A phenylalanine on a strand of the Bacillota sporulation protein YabP lay at the centre of this binding site, with aliphatic side chains to one side and acidic ones to the other. A 65-residue minibinder was modelled with two helices against it.

Target sequence: MVEQAAHSISINGRKQLVLEGVRHVGSFDESEIVLETSMGALILKGEGLHITHLNLETGSFAAEGFFNSVQYVESREKGKGKSLLKRILK

Starting binder sequence: SPRERERRRLEKEARYQKRALERLEERVREAREAGDFEKARETDEVHGQLLPVYERTLREIEALQ

Predicted structure:
Amino acid sequence: MVEQAAHSISINGRKQLVLEGVRHVGSFDESEIVLETSMGALILKGEGLHITHLNLETGSFAAEGFFNSVQYVESREKGKGKSLLKRILK
Amino acid sequence: SPRERERRRLEKEARYQKRALERLEERVREAREAGDFEKARETDEVHGQLLPVYERTLREIEALQ
């Protein structure tokens, strides 16, 4: 079993965001990026979002824009978790 | 209808994703012209890892037709 980088998140000025421990990109557009991380599914919401760095072998990710929210999705959330997991797993 | 509304939403997402991929292609070209080959390779890797996401969005649209 190959050990992945530990998950971490860093946000600078609500304009730059860096992640480690990213396993999969489920979706992306200018207002929303959906990811699977080693600590669960993650929804990034904002405006003018774009991915500037991504290496799924190392688990590193970076994006820029204006971030409105960062939400980890719990497995017990009705409906939202299932839809998000469907996007990620497929 | 809910099916058509979902399809149109995914089509909008696909258009954005296609534009984002095209901008990444342009950035690769710009980095190569500037001689920044490490940046060009890193940017091209982002493009390559996002392409399957775009292709999945297209398949989901097709499944709703």

The binder's first helix presented E13, Y16 and Q17 to that phenylalanine, target F28, and its neighbours. The second laid V46, Q49, L50 and V53 across a patch drawn from target residues 25–28 and 51–56. All structures and binding outcomes described here came from computation, not experiment. Each mutant was built from, and compared with, the best design up to that point, called the working design.

## Mutant 1: E13M

Binder E13 formed a salt bridge with target R87 but also lay near the like charge of target D29. Swapped into the starting design, E13M greatly boosted predicted binding and was kept. The methionine only grazed target S27, F28 and D29, while binder Q49 gained a hydrogen bond to the backbone of target L54. With so little new packing, relief of charge repulsion was the likely benefit.

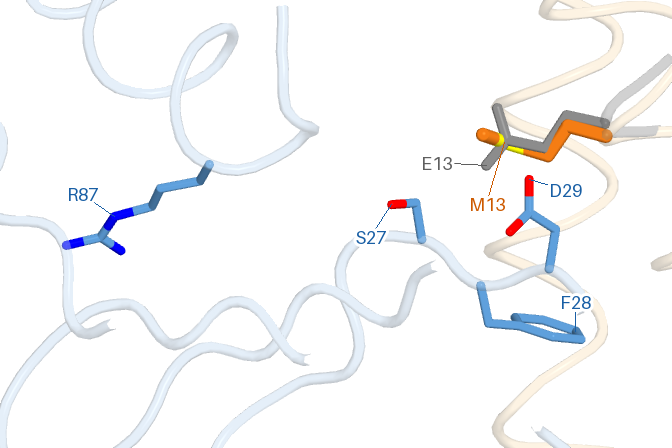
E13M beside target S27, F28, D29 and R87, with the old side chain gray, the new one orange and target residues blue. The close-ups each come from a single predicted structure, whose polar contacts are dashed; the text follows the consensus of the predictions, so the two can differ.

## Mutant 2: L50Y

Binder L50 nestled among target V25, F28, I51 and L54. With the working design as the baseline, L50Y sharply lowered predicted affinity. The binder adopted a different pose, in which tyrosine kept target V25 and F28 and hydrogen-bonded to the G26 backbone, but lost I51 and L54. The hydrophobic cluster apparently could not accommodate a larger, polar-tipped ring in the original arrangement.

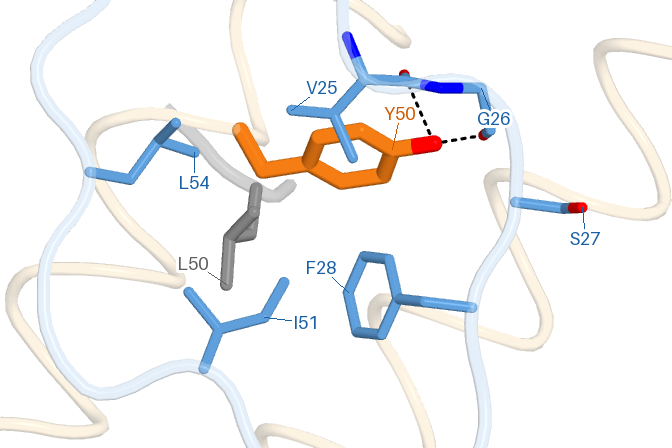
L50Y with target V25, G26, S27, F28, I51 and L54.

## Mutant 3: L50K and E60D

L50K replaced the same leucine, while E60D shortened a second-helix glutamate that now just brushed target K90. Modelled binding deteriorated severely versus the working design. The binder could not be placed reliably, so no new contacts could be assigned. The cost of burying a charge among nonpolar groups was a plausible cause, although the two substitutions were not separated.

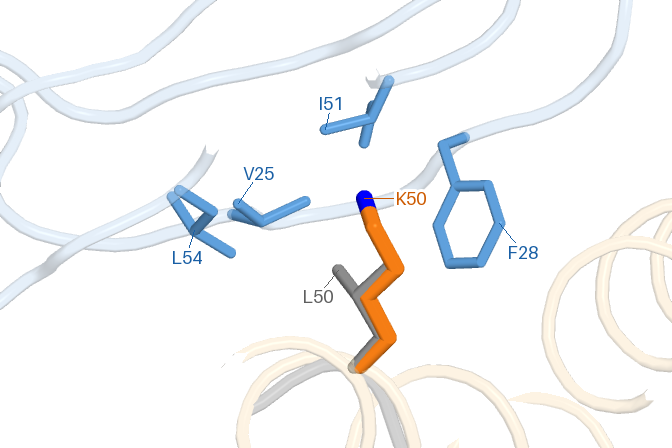
L50K laid onto the earlier design's pose, among target V25, F28, I51 and L54.

## Mutant 4: Q17I and R56H

Binder Q17 lay against target F28 and hydrogen-bonded to its backbone; R56, on the second helix, skimmed target G26 and I88. If Q17I and R56H were made, binding would be expected to suffer badly. No dependable pose emerged. An isoleucine side chain cannot form glutamine's hydrogen bond, which cast more suspicion on position 17 without clearing the histidine.

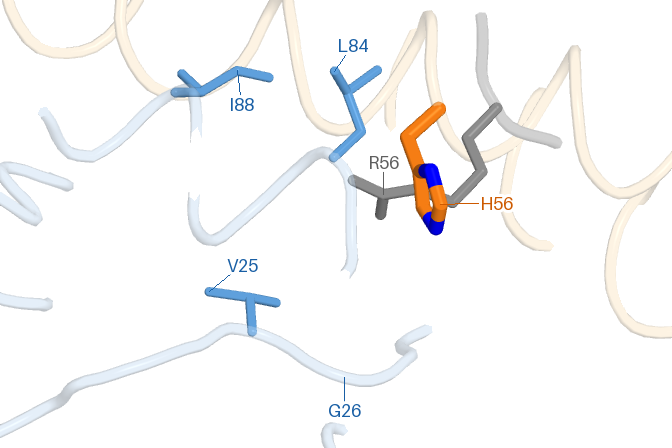
R56H with target V25, G26, L84 and I88.

## Mutant 5: L50Q and E60D

This mutant put glutamine in place of the binder leucine in the hydrophobic cluster and again shortened E60, near target K90. It was predicted to be a far weaker binder than the working design. Its position on the target was uncertain. Glutamine is neutral, so the result suggested that polarity, even without charge, suited the cluster poorly, though E60D may have contributed.

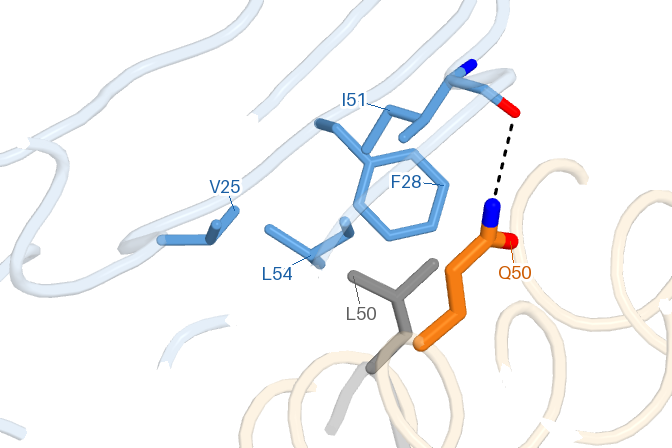
L50Q with target V25, F28, I51 and L54.

## Mutant 6: L50F and R56L

L50F brought an aromatic ring to the same cluster, and R56L removed the arginine that skimmed target G26 and I88. Computed affinity appeared much lower than that of the working design. The model settled on no trustworthy arrangement. If position 50 was responsible, hydrophobicity was insufficient there, and leucine's size and branched shape also mattered.

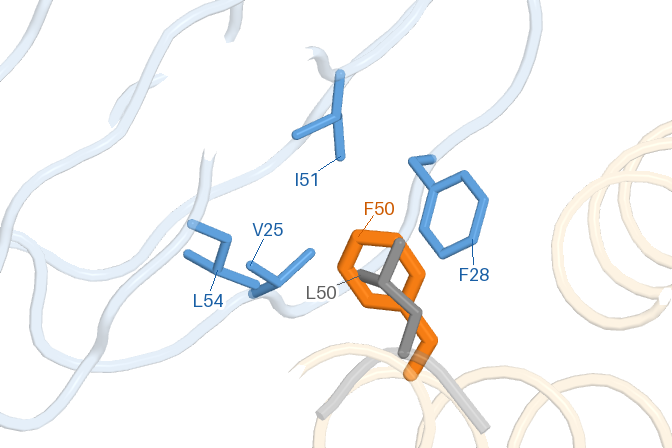
L50F with target V25, F28, I51 and L54.

## Mutant 7: E45I

Binder E45, on the second helix, had no stable contact with the target. Introducing E45I strengthened predicted binding, and it joined E13M in the working design. The isoleucine lightly touched target L54, while binder Q49 gained packing against target N55 and lost its hydrogen bond to the L54 backbone. A nonpolar residue may have suited the rim of the hydrophobic patch better than a carboxylate.

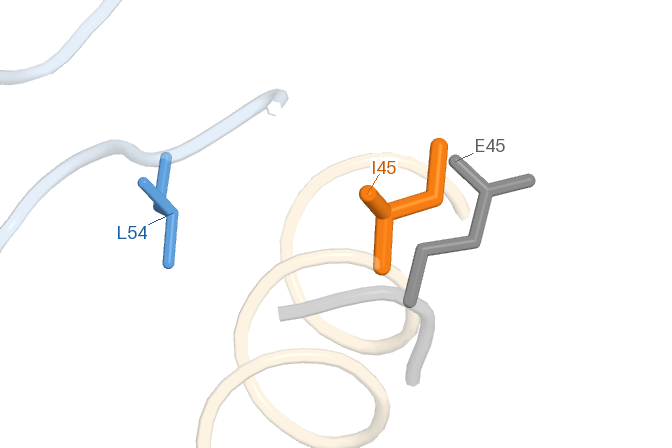
E45I beside target L54.

## Mutant 8: L50A and R56L

Binder L50 still sat in its cluster, and R56 now made a glancing contact with target H24. Relative to the working design, L50A with R56L lowered predicted affinity. Alanine reached only target F28, giving up V25, I51 and L54, and the new leucine at 56 rested on target R87. An underfilled cluster probably accounted for the loss.

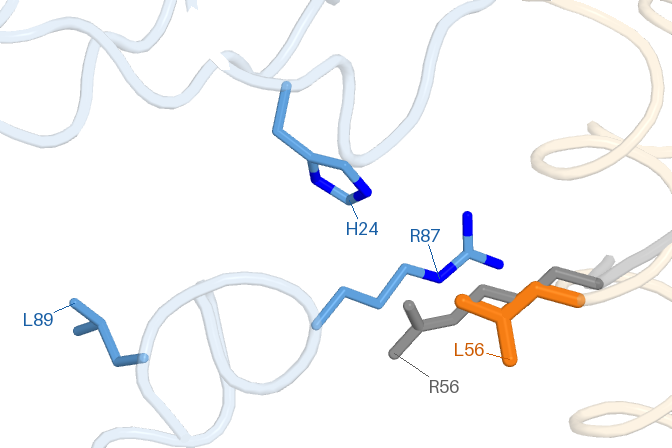
R56L with target H24, R87 and L89.

## Mutant 9: L50K and E60A

Lysine again replaced binder L50 in the cluster, this time with alanine at E60, which no longer had a steady target partner. Computed binding fell far below that of the working design. No reliable complex was obtained. Similar outcomes with two different residues at 60 pointed toward the shared lysine.

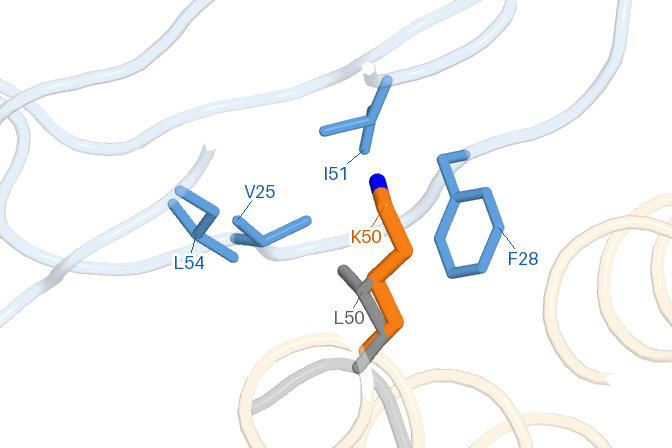
L50K superimposed on the earlier design's pose, with target V25, F28, I51 and L54.

## Mutant 10: M13K and E60Q

Binder M13 by now packed against target S27 and D29, while E60 remained free. With M13K and E60Q, binding was predicted to be essentially untouched, and neither was retained. Lysine hydrogen-bonded to target S27 and lay against D29; the glutamine found no partner. That lysine could stand in for methionine supported the view that position 13 chiefly needed to shed its negative charge.

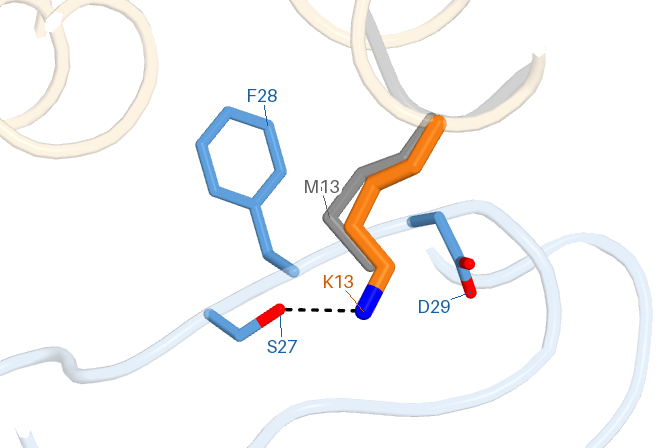
M13K with target S27, F28 and D29.

## Mutant 11: Q17N and L50N

Asparagine replaced both binder Q17, which bonded to the target F28 backbone, and binder L50, which packed in the cluster around F28. The mutant was by far the weaker predicted binder. Its pose could not be established. The shorter amide at 17 may have fallen short of the backbone, and an amide at 50 probably matched its nonpolar surroundings poorly.

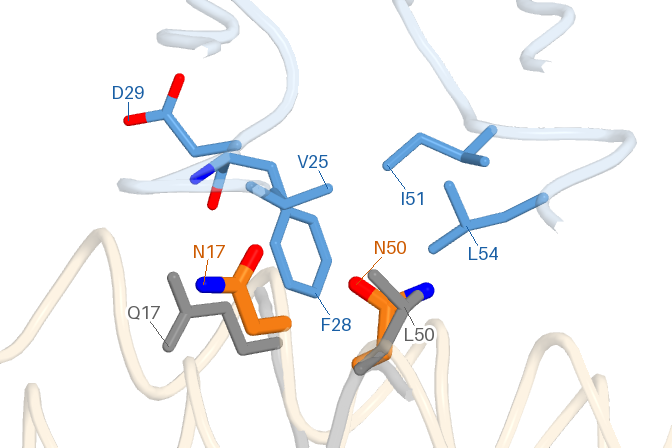
L50N and Q17N laid onto the earlier design's pose, with target V25, F28, D29, I51 and L54.

## Mutant 12: E25A and G48R

Neither E25, on the binder's first helix, nor G48, on its second, touched the target consistently. With E25A and G48R, computed affinity appeared higher, and both entered the working design. Neither new residue made a steady contact, so contacts did not explain the gain. Both substitutions tend to favor helices and make the binder more positive, but neither could be credited individually.

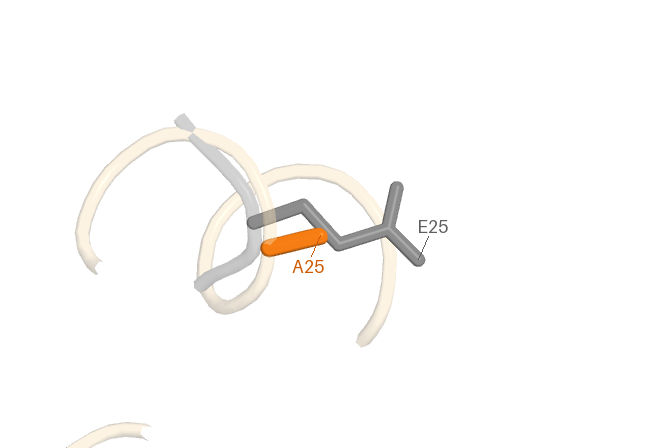
E25A, with no target residue near enough to be drawn.

## Mutant 13: Y16R and R56E

Binder Y16 covered target F28, D29 and E30 and hydrogen-bonded to the backbone of target L49; binder R56 just reached target K90. Placed in the working design, Y16R and R56E severely impaired predicted binding. The pose shifted, leaving the new arginine loosely against target D29, E32 and K90 and the glutamate in a salt bridge with target K82.

Binder R9 picked up target K86 and K90, but binder Q17 lost its backbone hydrogen bond, and M13 and I45 lost their packing on target S27 and N55, respectively. The peripheral gains apparently could not offset a disturbed centre.

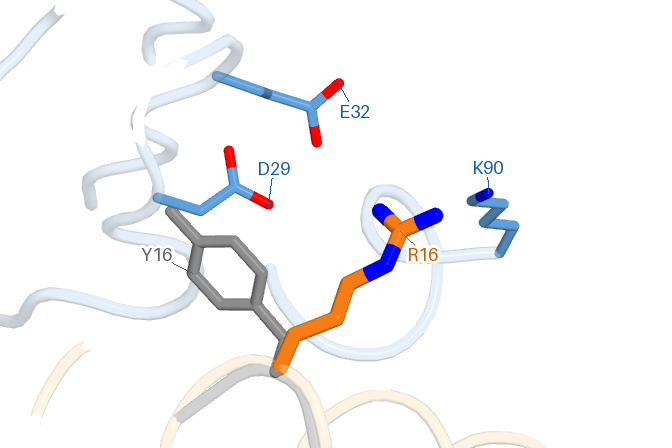
Y16R with target D29, E32 and K90, the old binder laid onto the new pose.

## Mutant 14: Q17V

Here the only residue changed was binder Q17, the hydrogen-bond partner of the target F28 backbone. Against the working design, Q17V lowered predicted affinity steeply. The binder had no well-defined placement. Valine is short, nonpolar and a modest helix former; considered alongside the isoleucine and asparagine mutants, it suggested that both glutamine's reach and its amide were needed.

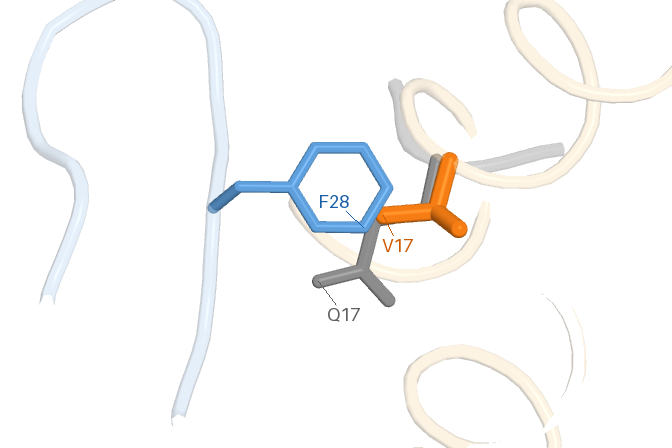
Q17V laid onto the earlier design's pose, beside target F28.

## Mutant 15: Y16R

Y16R alone removed the ring that spanned target F28, D29 and E30 and bonded to the L49 backbone. Modelled binding deteriorated greatly. Arginine formed salt bridges with target D29 and E32, and a shifted pose brought binder A20 and L21 onto target F28 and binder V46 onto target I51. However, the same contacts of binder M13, Q17 and I45 were lost as in mutant 13. Complementary charge seemed a poor replacement for a tyrosine that held the helix in register.

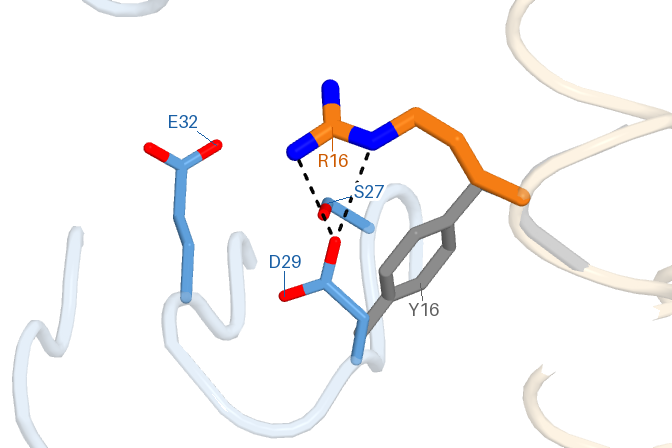
Y16R with target S27, D29 and E32, the old binder laid onto the new pose.

## Mutant 16: I45H and Q49N

Binder I45 rested on target N55, and binder Q49 ran along target L54, N55 and L56, hydrogen-bonding to the L56 backbone. Making I45H and Q49N was predicted to compromise binding heavily. Histidine only brushed target L54, N55 and E57; asparagine kept L54 and L56 but lost N55 and the hydrogen bond. Binder M13 also parted from target S27. The shortened amide, the looser rim packing or both could have been responsible.

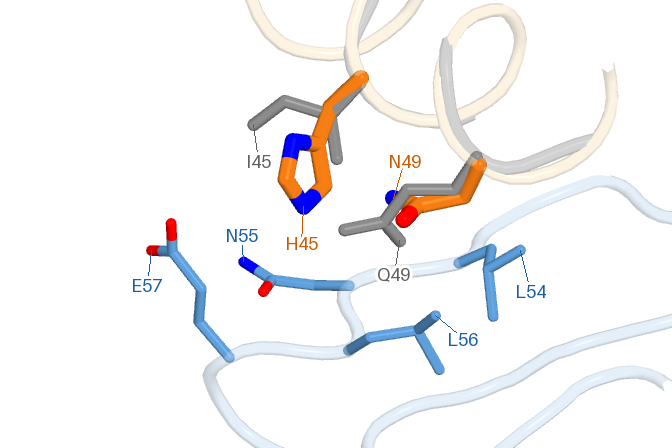
Q49N and I45H with target L54, N55, L56 and E57.

## Mutant 17: R56L and E60L

Leucines replaced binder R56, in slight contact with target K90, and the unengaged E60. The mutant was predicted to be neither appreciably stronger nor weaker, and the working design stood. The leucine at 56 grazed target G26 and that at 60 had no steady partner, suggesting that this end of the helix contributed little.

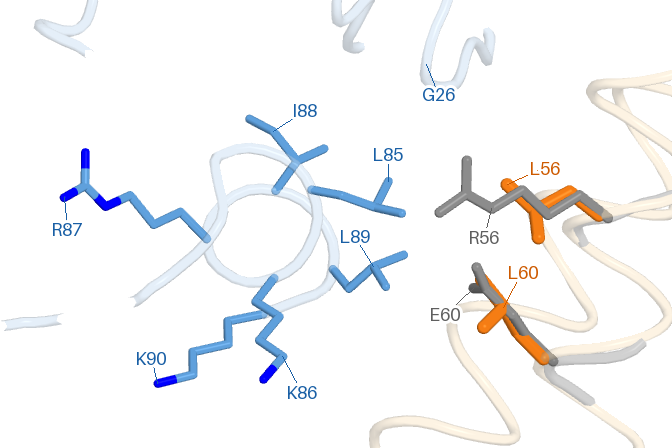
R56L and E60L with target G26 and L85 through K90.

## Mutant 18: K12H

Binder K12, on the first helix, had no lasting target contact. The computed affinity of K12H seemed about the same as that of the working design, and it was not adopted. Histidine packed against target E30 and hydrogen-bonded to it. At the edge of an interface, such a bond may merely replace one to water.

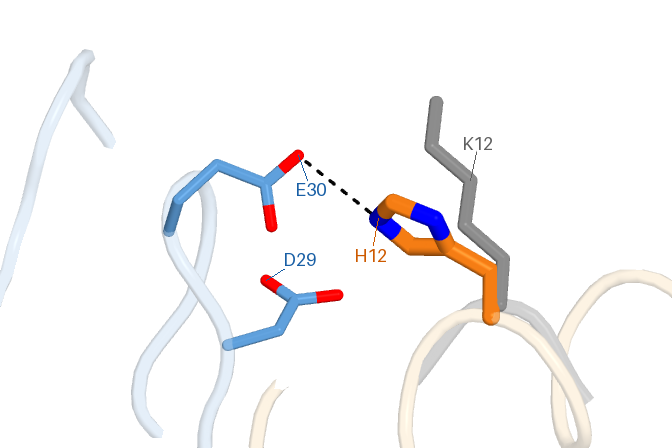
K12H beside target D29 and E30.

## Mutant 19: E60Q

E60Q neutralized a binder glutamate that made no regular contact with the target. Swapped into the working design, it scarcely altered predicted binding and was not kept. Glutamine likewise stayed unengaged, and a new hydrogen bond from binder R56 to the target G26 backbone brought no evident benefit.

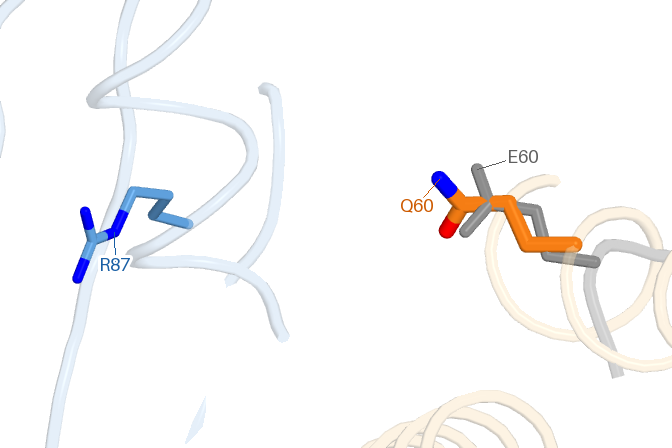
E60Q with target R87.

## What the site favored

The best design overall was mutant 12, carrying E13M, E25A, E45I and G48R. Its interface was modelled with confidence, and its predicted binding was far better than that of the start.

Final binder sequence: SPRERERRRLEKMARYQKRALERLAERVREAREAGDFEKARETDIVHRQLLPVYERTLREIEALQ

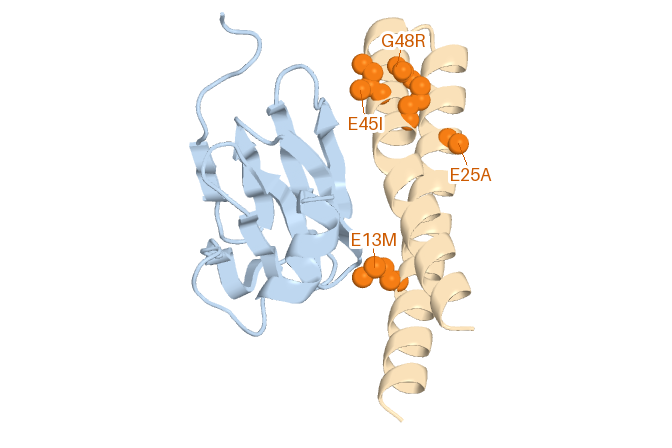
The final complex, with the target pale blue, the binder pale orange and side chains that differ from the start as orange spheres.

The predictions favored a closely fitted hydrophobic centre: leucine at binder position 50 among target V25, F28, I51 and L54, flanked by binder V46 and V53, which were never varied. Every mutant with a smaller, aromatic, polar or charged residue at 50 fared worse, although only tyrosine was tried alone. Around this centre they favored side chains that both packed and hydrogen-bonded to the target backbone, with binder Y16 bonding to target L49, Q17 to F28 and Q49 to L56. Mutants that shortened either glutamine or exchanged the tyrosine for arginine were strongly disfavored, with the evidence at 49 resting on a paired substitution.

At the rim, the predictions favored methionine or lysine at binder position 13, avoiding an acid beside target D29, and isoleucine at 45 near target L54 and N55. Binder A25 and R48 helped as a pair without steady target contact, while positions 12, 56 and 60 tolerated some change. Added salt bridges did not compensate for losing the central packing and backbone hydrogen bonds.